# Mutating a minibinder against a bacterial short-chain dehydrogenase

The starting design was a 94-residue minibinder that lay across both helices and a strand of its target, a bacterial short-chain dehydrogenase.

Target sequence: MSGNTILVTGGASGIGLALAERFLKAGNTVINVSSGLAFTPMASAPVYSATKAAIHSFTMSLRYQAQKQNINVIEVAPPAVNTDLGGVGLHTFGEPLDDFADAVFAGFERNQLEIGYRMSERALRLSRDEIDETFQALNDRISGANH

Starting binder: SNEDAVRAVANTVRFPILMVRLAEAAEDDEEERERILDEMRDVGNDLVRRMREVGEAPYIPEFVQIVQKPNGVYVFSFDDDGVSIEFFEDDDDN

Modelled complex:
Amino acid sequence: MSGNTILVTGGASGIGLALAERFLKAGNTVINVSSGLAFTPMASAPVYSATKAAIHSFTMSLRYQAQKQNINVIEVAPPAVNTDLGGVGLHTFGEPLDDFADAVFAGFERNQLEIGYRMSERALRLSRDEIDETFQALNDRISGANH
Amino acid sequence: SNEDAVRAVANTVRFPILMVRLAEAAEDDEEERERILDEMRDVGNDLVRRMREVGEAPYIPEFVQIVQKPNGVYVFSFDDDGVSIEFFEDDDDN
């Protein structure tokens, strides 16, 4: 493929543009974005956490089914500074955006199916007992901060 | 409301189904592609609206969903205003 050009003008998010640039040269891939809240929900946002759990679970089944269509389905759990595991909406995602995008694409090149970065990588790898501990600690901290 | 919560979860699952359909769609079948994109727009906007009505914080992160195709990459950006769709064409210069 000679000469890659991004034809969509000016409206792209930094994250979306960074990922798009890296994925322009690969086959058919669906990237479902989840969150550490899929594994350690935030009790004050149960519906939001449920949507992230639904995305995670559904992506596993979708990946299996989509193999027959030669479509790669990967899950990316972006980090949020203190928000995916420790706090809600406390920061903007993406600094530095290039480091995150590089990490996601490197994971993809290593055939990782579920890719995190920093704290979200930890969330993806928690054992069942670690989930219980992390869930309690997260929600105790949030509850204490809201008193 | 309960209905808003149920619909938000349903839309969360519906959107990835449409992402796979978009990835499957033939590159030259413009009518099918536009039909899928229209439905994705409707589902994504309804998801954001339902989450706003649920009233949690956070209700929508500033994240994206991505469908890579041989001719380019679709980026679906979710924010407080709904879903926006961008296509980054892989320009194989002729």
């Amino acid at each position: 493929m000679s000469g890659n050009t991004i034809l969509v003008t000016g409206g792209a998010s930094g994250i979306g543009l960074a990922l798009a640039e890296r994925f322009l040269k690969a086959g058919n891939t669906v990237i479902n974005v989840s969150s550490g809240l899929a594994f350690t929900p935030m009790a004050s946002a149960p519906v939001y956490s449920a949507t992230k759990a639904a995305i995670h679970s559904f992506t596993m089944s979708l990946r299996y089914q989509a193999q027959k269509q030669n479509i790669n389905v990967i899950e990316v759990a972006p980090p949020a500074v203190n928000t995916d595991l420790g706090g809600v909406g406390l920061h903007t995602f993406g600094e530095p955006l290039d480091d995150f995008a590089d990490a996601v694409f490197a994971g993809f090149e290593r055939n990782q199916l579920e890719i995190g970065y920093r704290m979200s990588e930890r969330a993806l790898r928690l054992s069942r007992d670690e989930i219980d501990e992390t869930f309690q600690a997260l929600n105790d901290r949030i509850s204490g901060a809201n008193h | 409301s309960n209905e808003d919560a149920v619909r938000a979860v349903a839309n969360t699952v519906r959107f990835p189904i449409l992402m796979v359909r978009l990835a499957e769609a033939a590159e030259d079948d413009e009518e099918e592609r536009e039909r899928i994109l229209d439905e994705m727009r409707d589902v994504g906007n309804d998801l954001v609206r339902r989450m706003r009505e649920v009233g949690e914080a956070p209700y929508i992160p500033e994240f994206v969903q991505i469908v890579q195709k041989p001719n380019g990459v679709y980026v679906f950006s979710f924010d407080d205003d709904g879903v926006s769709i961008e296509f980054f064409e892989d320009d194989d210069d002729n």

The binder's first helix rested on target Thr51, Ile55, Phe58 and Leu62, while its second and third helices met target Val47 and Tyr48. Its first strand paired with a target strand, through backbone hydrogen bonds from binder Ile66 and Gln68 to target Ile31 and Thr29.

All structures and binding outcomes here were computed, not measured. Each mutant of the binder was built on the running best and compared with it.

## V9T, V20K, Q68D and D91N

Binder Gln68 hydrogen-bonded to target Phe23, Ala26, Gly27 and Thr29, and Val20 packed against target Leu62. Val9 and Asp91 made only glancing contacts.

The mutant came out far behind in the prediction and was dropped. The binder shifted, Asp68 lost the strand pairing, and Lys20 found no steady partner. Placing charges at two packed sites probably hurt, though their effects cannot be separated.

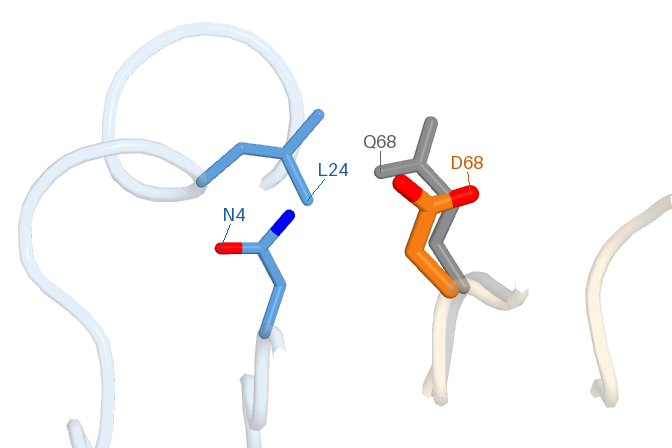
Q68D near target Asn4 and Leu24, with the old binder laid onto the new pose (old side chain gray, new one orange, target residues blue). These views use one predicted model apiece and draw its polar contacts as dashes; the text follows the consensus of the predictions, so the two can differ.

## V9F, E24D, F63L and E86D

Binder Val9 grazed target Thr51 and Ala54, Glu24 hydrogen-bonded to target Gln69, Phe63 met target Phe93, and Glu86 touched target Val8 and Ala12.

The score hardly moved, so the starting design stayed. Phe9 packed on target Ala50 and Thr51, and Leu63 on target Tyr48 and Lys52. Asp24 kept its hydrogen bond, while Asp86 retained only its packing on Ala12. Gains and losses may have cancelled.

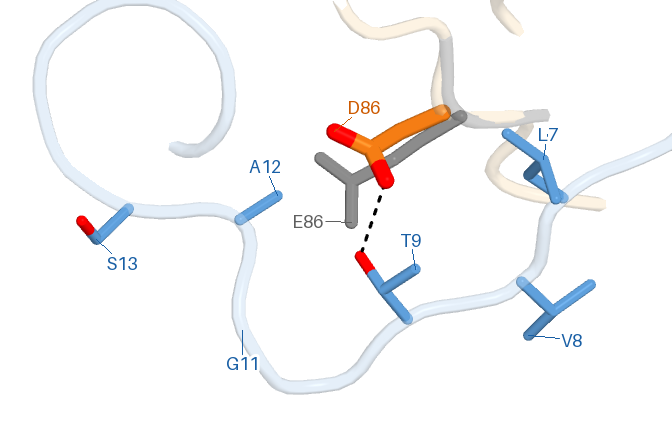
E86D beside target Val8, Thr9 and Ala12.

## V13L

Binder Val13, in the first helix, packed against target Phe58.

This mutation alone gave a predicted gain and was carried forward. Leu13 touched target Ala54 as well as Phe58, suggesting that its extra carbon filled hydrophobic space beyond valine's reach.

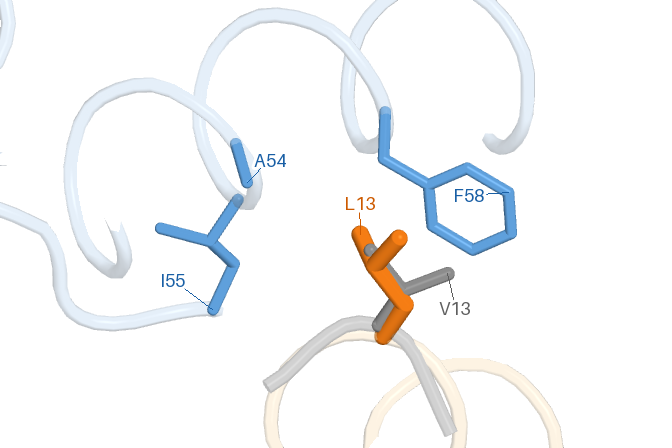
V13L with target Ala54, Ile55 and Phe58.

## I17Q, Q68V and S77D

Binder Ile17 lay on target Phe58, Gln68 bonded to target Phe23, Asn28 and Thr29, and Ser77 had no steady partner.

Superior by the score, this mutant became the running best. Gln17 still met Phe58, and Asp77 brushed the target near Ala12. Val68 gave up the side-chain hydrogen bonds but kept the backbone pairing with Thr29 and the packing on Phe23. Elsewhere, binder Asp90 and Asp92 formed salt bridges with target Lys25. Valine suits strands, which may have helped, but no mutation can take sole credit.

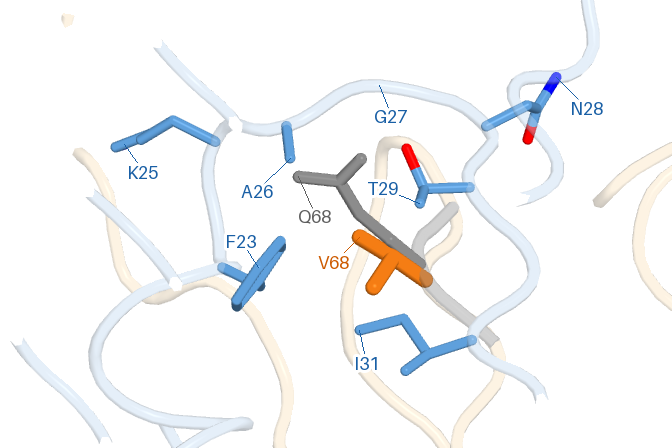
Q68V with target Phe23, Ala26 and Thr29.

## V68D

Binder Val68 paired with target Thr29 and packed on target Phe23 and Ala26.

The result was a predicted loss, and valine stayed. The binder shifted, leaving Asp68 with just a backbone hydrogen bond to target Asn28. Glutamine and valine had both supported the pairing, so aspartate's charge and poor strand propensity are likely causes.

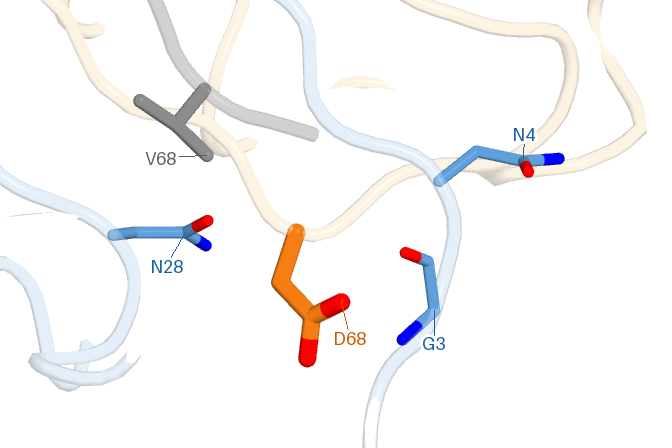
V68D near target Gly3, Asn4 and Asn28, with the old binder laid onto the new pose.

## Y59F

Binder Tyr59, in the third helix, rested on target Met42, Ala45 and Tyr48.

The prediction was level, and the mutation was not kept. Phe59 held those contacts and added target Leu85, so the hydroxyl seemed dispensable.

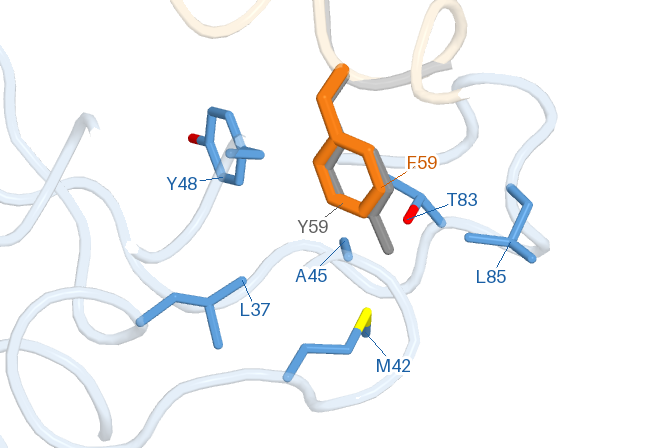
Y59F among target Met42, Ala45, Tyr48 and Leu85.

## P16L, M19S, Y59F and E89P

Binder Pro16 now touched only target Phe58, and Met19 packed on target Val30. Tyr59 sat as before, while Glu89 skimmed the target around Ile6 and Leu24.

This mutant came out ahead in the prediction, and all four mutations were kept. Leu16 spanned target Asn32, Ile55 and Phe58, and Phe59 added target Gly86. Ser19 and Pro89 made only faint contacts. Since Y59F alone had been neutral, Leu16 is a plausible contributor: it offers more hydrophobic surface and fits a helix better than proline. It was never tested alone, however.

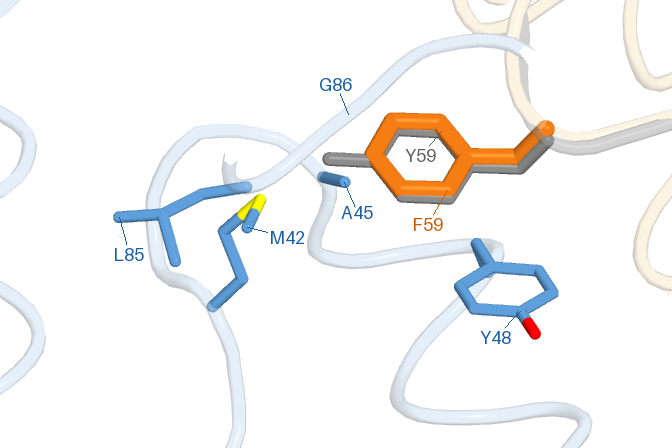
Y59F with target Met42, Ala45, Tyr48 and Gly86.

## R41W, F59Y, I85E and F88L

Binder Arg41 grazed target Thr5, and Phe59 lay against target Tyr48 and its neighbors. In the third strand, Ile85 met target Ile6, and Phe88 met target Leu17 and Ala20.

With no real change in score, the running best stood. Trp41 and Glu85 had no steady partners, and Tyr59 stayed on Tyr48. Leu88 packed on target Ile6, Ala20, Glu21 and Leu24, perhaps making up for Ile85.

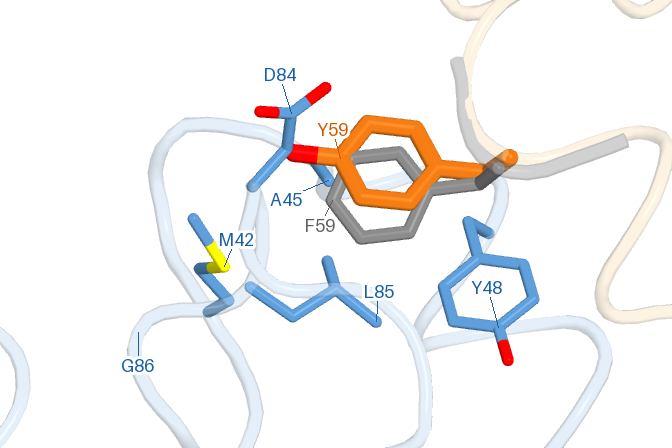
F59Y with target Ala45, Tyr48 and Leu85.

## E62V, V73Y and D90W

Binder Glu62 packed on target Tyr48 and hydrogen-bonded to target Lys52 and Gly89. Val73 lay on target Ala20 and Leu24, and Asp90 formed a salt bridge with target Lys25.

The mutant was inferior by the score and was discarded. The binder shifted, and Val62 kept only Tyr48. Tyr73 moved to target Gly16, while Trp90 took over Ala20 and Leu24. Lost polar contacts or the two bulky rings could explain the decline.

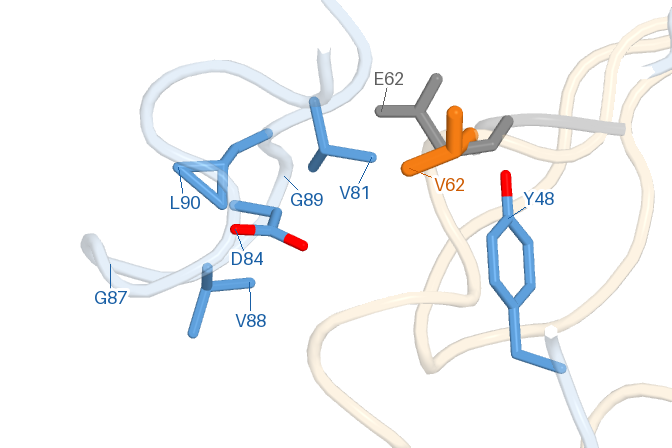
E62V with target Tyr48 and Gly89.

## Q17E, E24R and E86S

Binder Gln17 packed on target Phe58. Glu24 bonded to target Gln69 and touched target Ile71, while Glu86 brushed the target near Val8.

The prediction showed a tie, and nothing was kept. Glu17 only grazed Phe58, Arg24 retained just Ile71, and Ser86 remained marginal. The Gln69 hydrogen bond therefore looked optional.

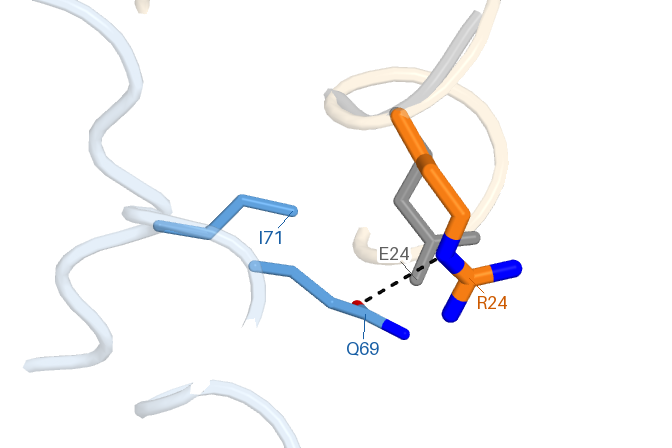
E24R beside target Gln69 and Ile71.

## E24L, V68Q, S84H and D90S

Binder Glu24 bonded to target Gln69, Val68 paired with target Thr29, and Asp90 engaged target Lys25. Ser84 had no steady contact.

A predicted loss followed, leaving the running best in place. The binder shifted, although Gln68 preserved the pairing. Leu24 packed without a hydrogen bond, His84 found no partner, and Ser90 lost the salt bridge. That bridge may matter, since both mutants that replaced Asp90 fell behind, though each carried other mutations.

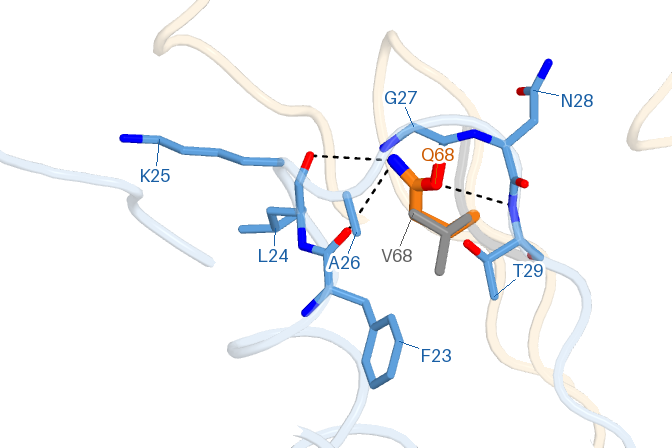
V68Q with target Phe23 and Thr29.

## S19R, E24D, E62Q and K69Q

Binder Ser19 grazed target Val30, and Lys69 grazed the target loop around Gly27. Glu24 bonded to target Gln69, and Glu62 to target Lys52 and Gly89.

This combination fell behind in the prediction and was dropped. Arg19 gained hydrogen bonds to target Ile31 and Asn32, while binder Gln65 lost its bond to Ile31. Asp24 lost its hydrogen bond, and the mutation at position 69 changed little. Gln62, like Val62 earlier, lost the Gly89 bond, hinting that this site prefers a carboxylate.

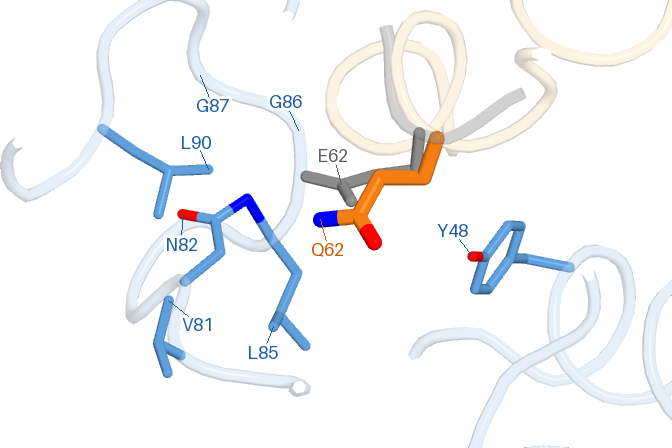
E62Q near target Tyr48, Gly86 and Gly87.

## R41E, F59Y and F63V

Binder Arg41 brushed target Thr5, Phe59 rested on the patch around target Tyr48, and Phe63 packed on target Tyr48, Thr51 and Lys52.

The score was essentially unchanged, and the mutant was set aside. Glu41 had no steady contact, Tyr59 kept most of its patch, and Val63 only skimmed the target. The contacts do not explain why losing that ring cost so little.

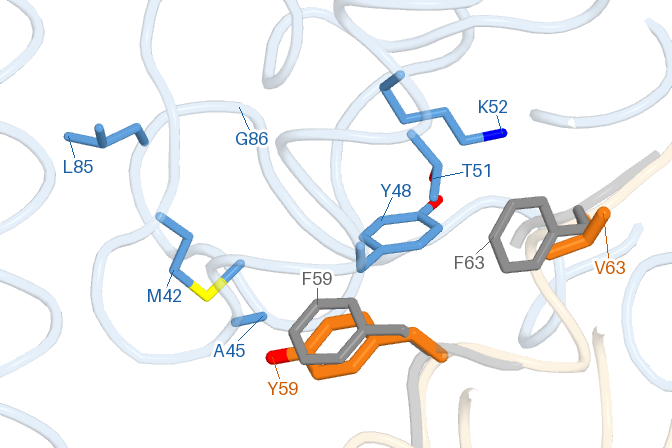
F59Y and F63V with target Met42, Tyr48, Thr51 and Lys52.

## L13M

Binder Leu13 packed against target Ala54 and Phe58.

The two designs were predicted to be about equal, so leucine stayed. Met13 touched the same pair, suggesting that either side chain is long enough.

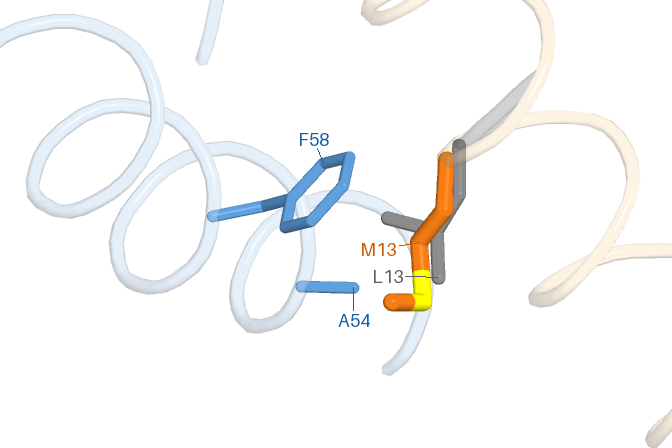
L13M with target Ala54 and Phe58.

## Q17L

Binder Gln17 lay against target Phe58.

There was neither a predicted gain nor a loss, and glutamine remained. Leu17 only grazed target Phe58 and Leu62, so its greater hydrophobicity apparently had little to act on.

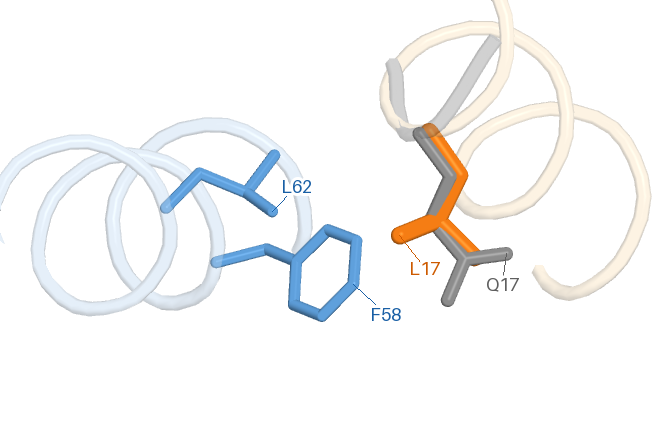
Q17L near target Phe58 and Leu62.

## The final design and what the target wants

The best design overall carried V13L, P16L, I17Q, M19S, Y59F, Q68V, S77D and E89P. It came out far ahead of the start in the prediction, with a confidently modelled interface.

Final binder: SNEDAVRAVANTLRFLQLSVRLAEAAEDDEEERERILDEMRDVGNDLVRRMREVGEAPFIPEFVQIVVKPNGVYVFDFDDDGVSIEFFPDDDDN

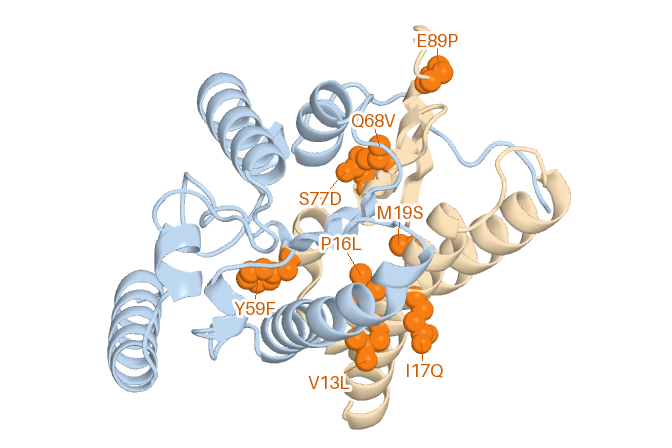
The final complex, with the target pale blue, the binder pale orange and the side chains that differ from the start as orange spheres.

The predictions favor hydrophobic side chains on the first helix, against target Ala54, Ile55, Phe58 and Leu62. Leucine or methionine at binder position 13 has the most direct support, while Leu16 and Val20 were only tested in combinations. Either phenylalanine or tyrosine at position 59 suits the patch around target Tyr48. Binder positions 17, 24 and 41 appear tolerant.

They also favor intact backbone pairing from binder positions 66 and 68 to target Ile31 and Thr29, with valine or possibly glutamine at 68. More tentatively, they favor binder Glu62 near target Gly89 and binder Asp90 against target Lys25. Lysine at position 20 and a bulky ring at 73 are suspect, and the clearest thing to avoid is aspartate at 68.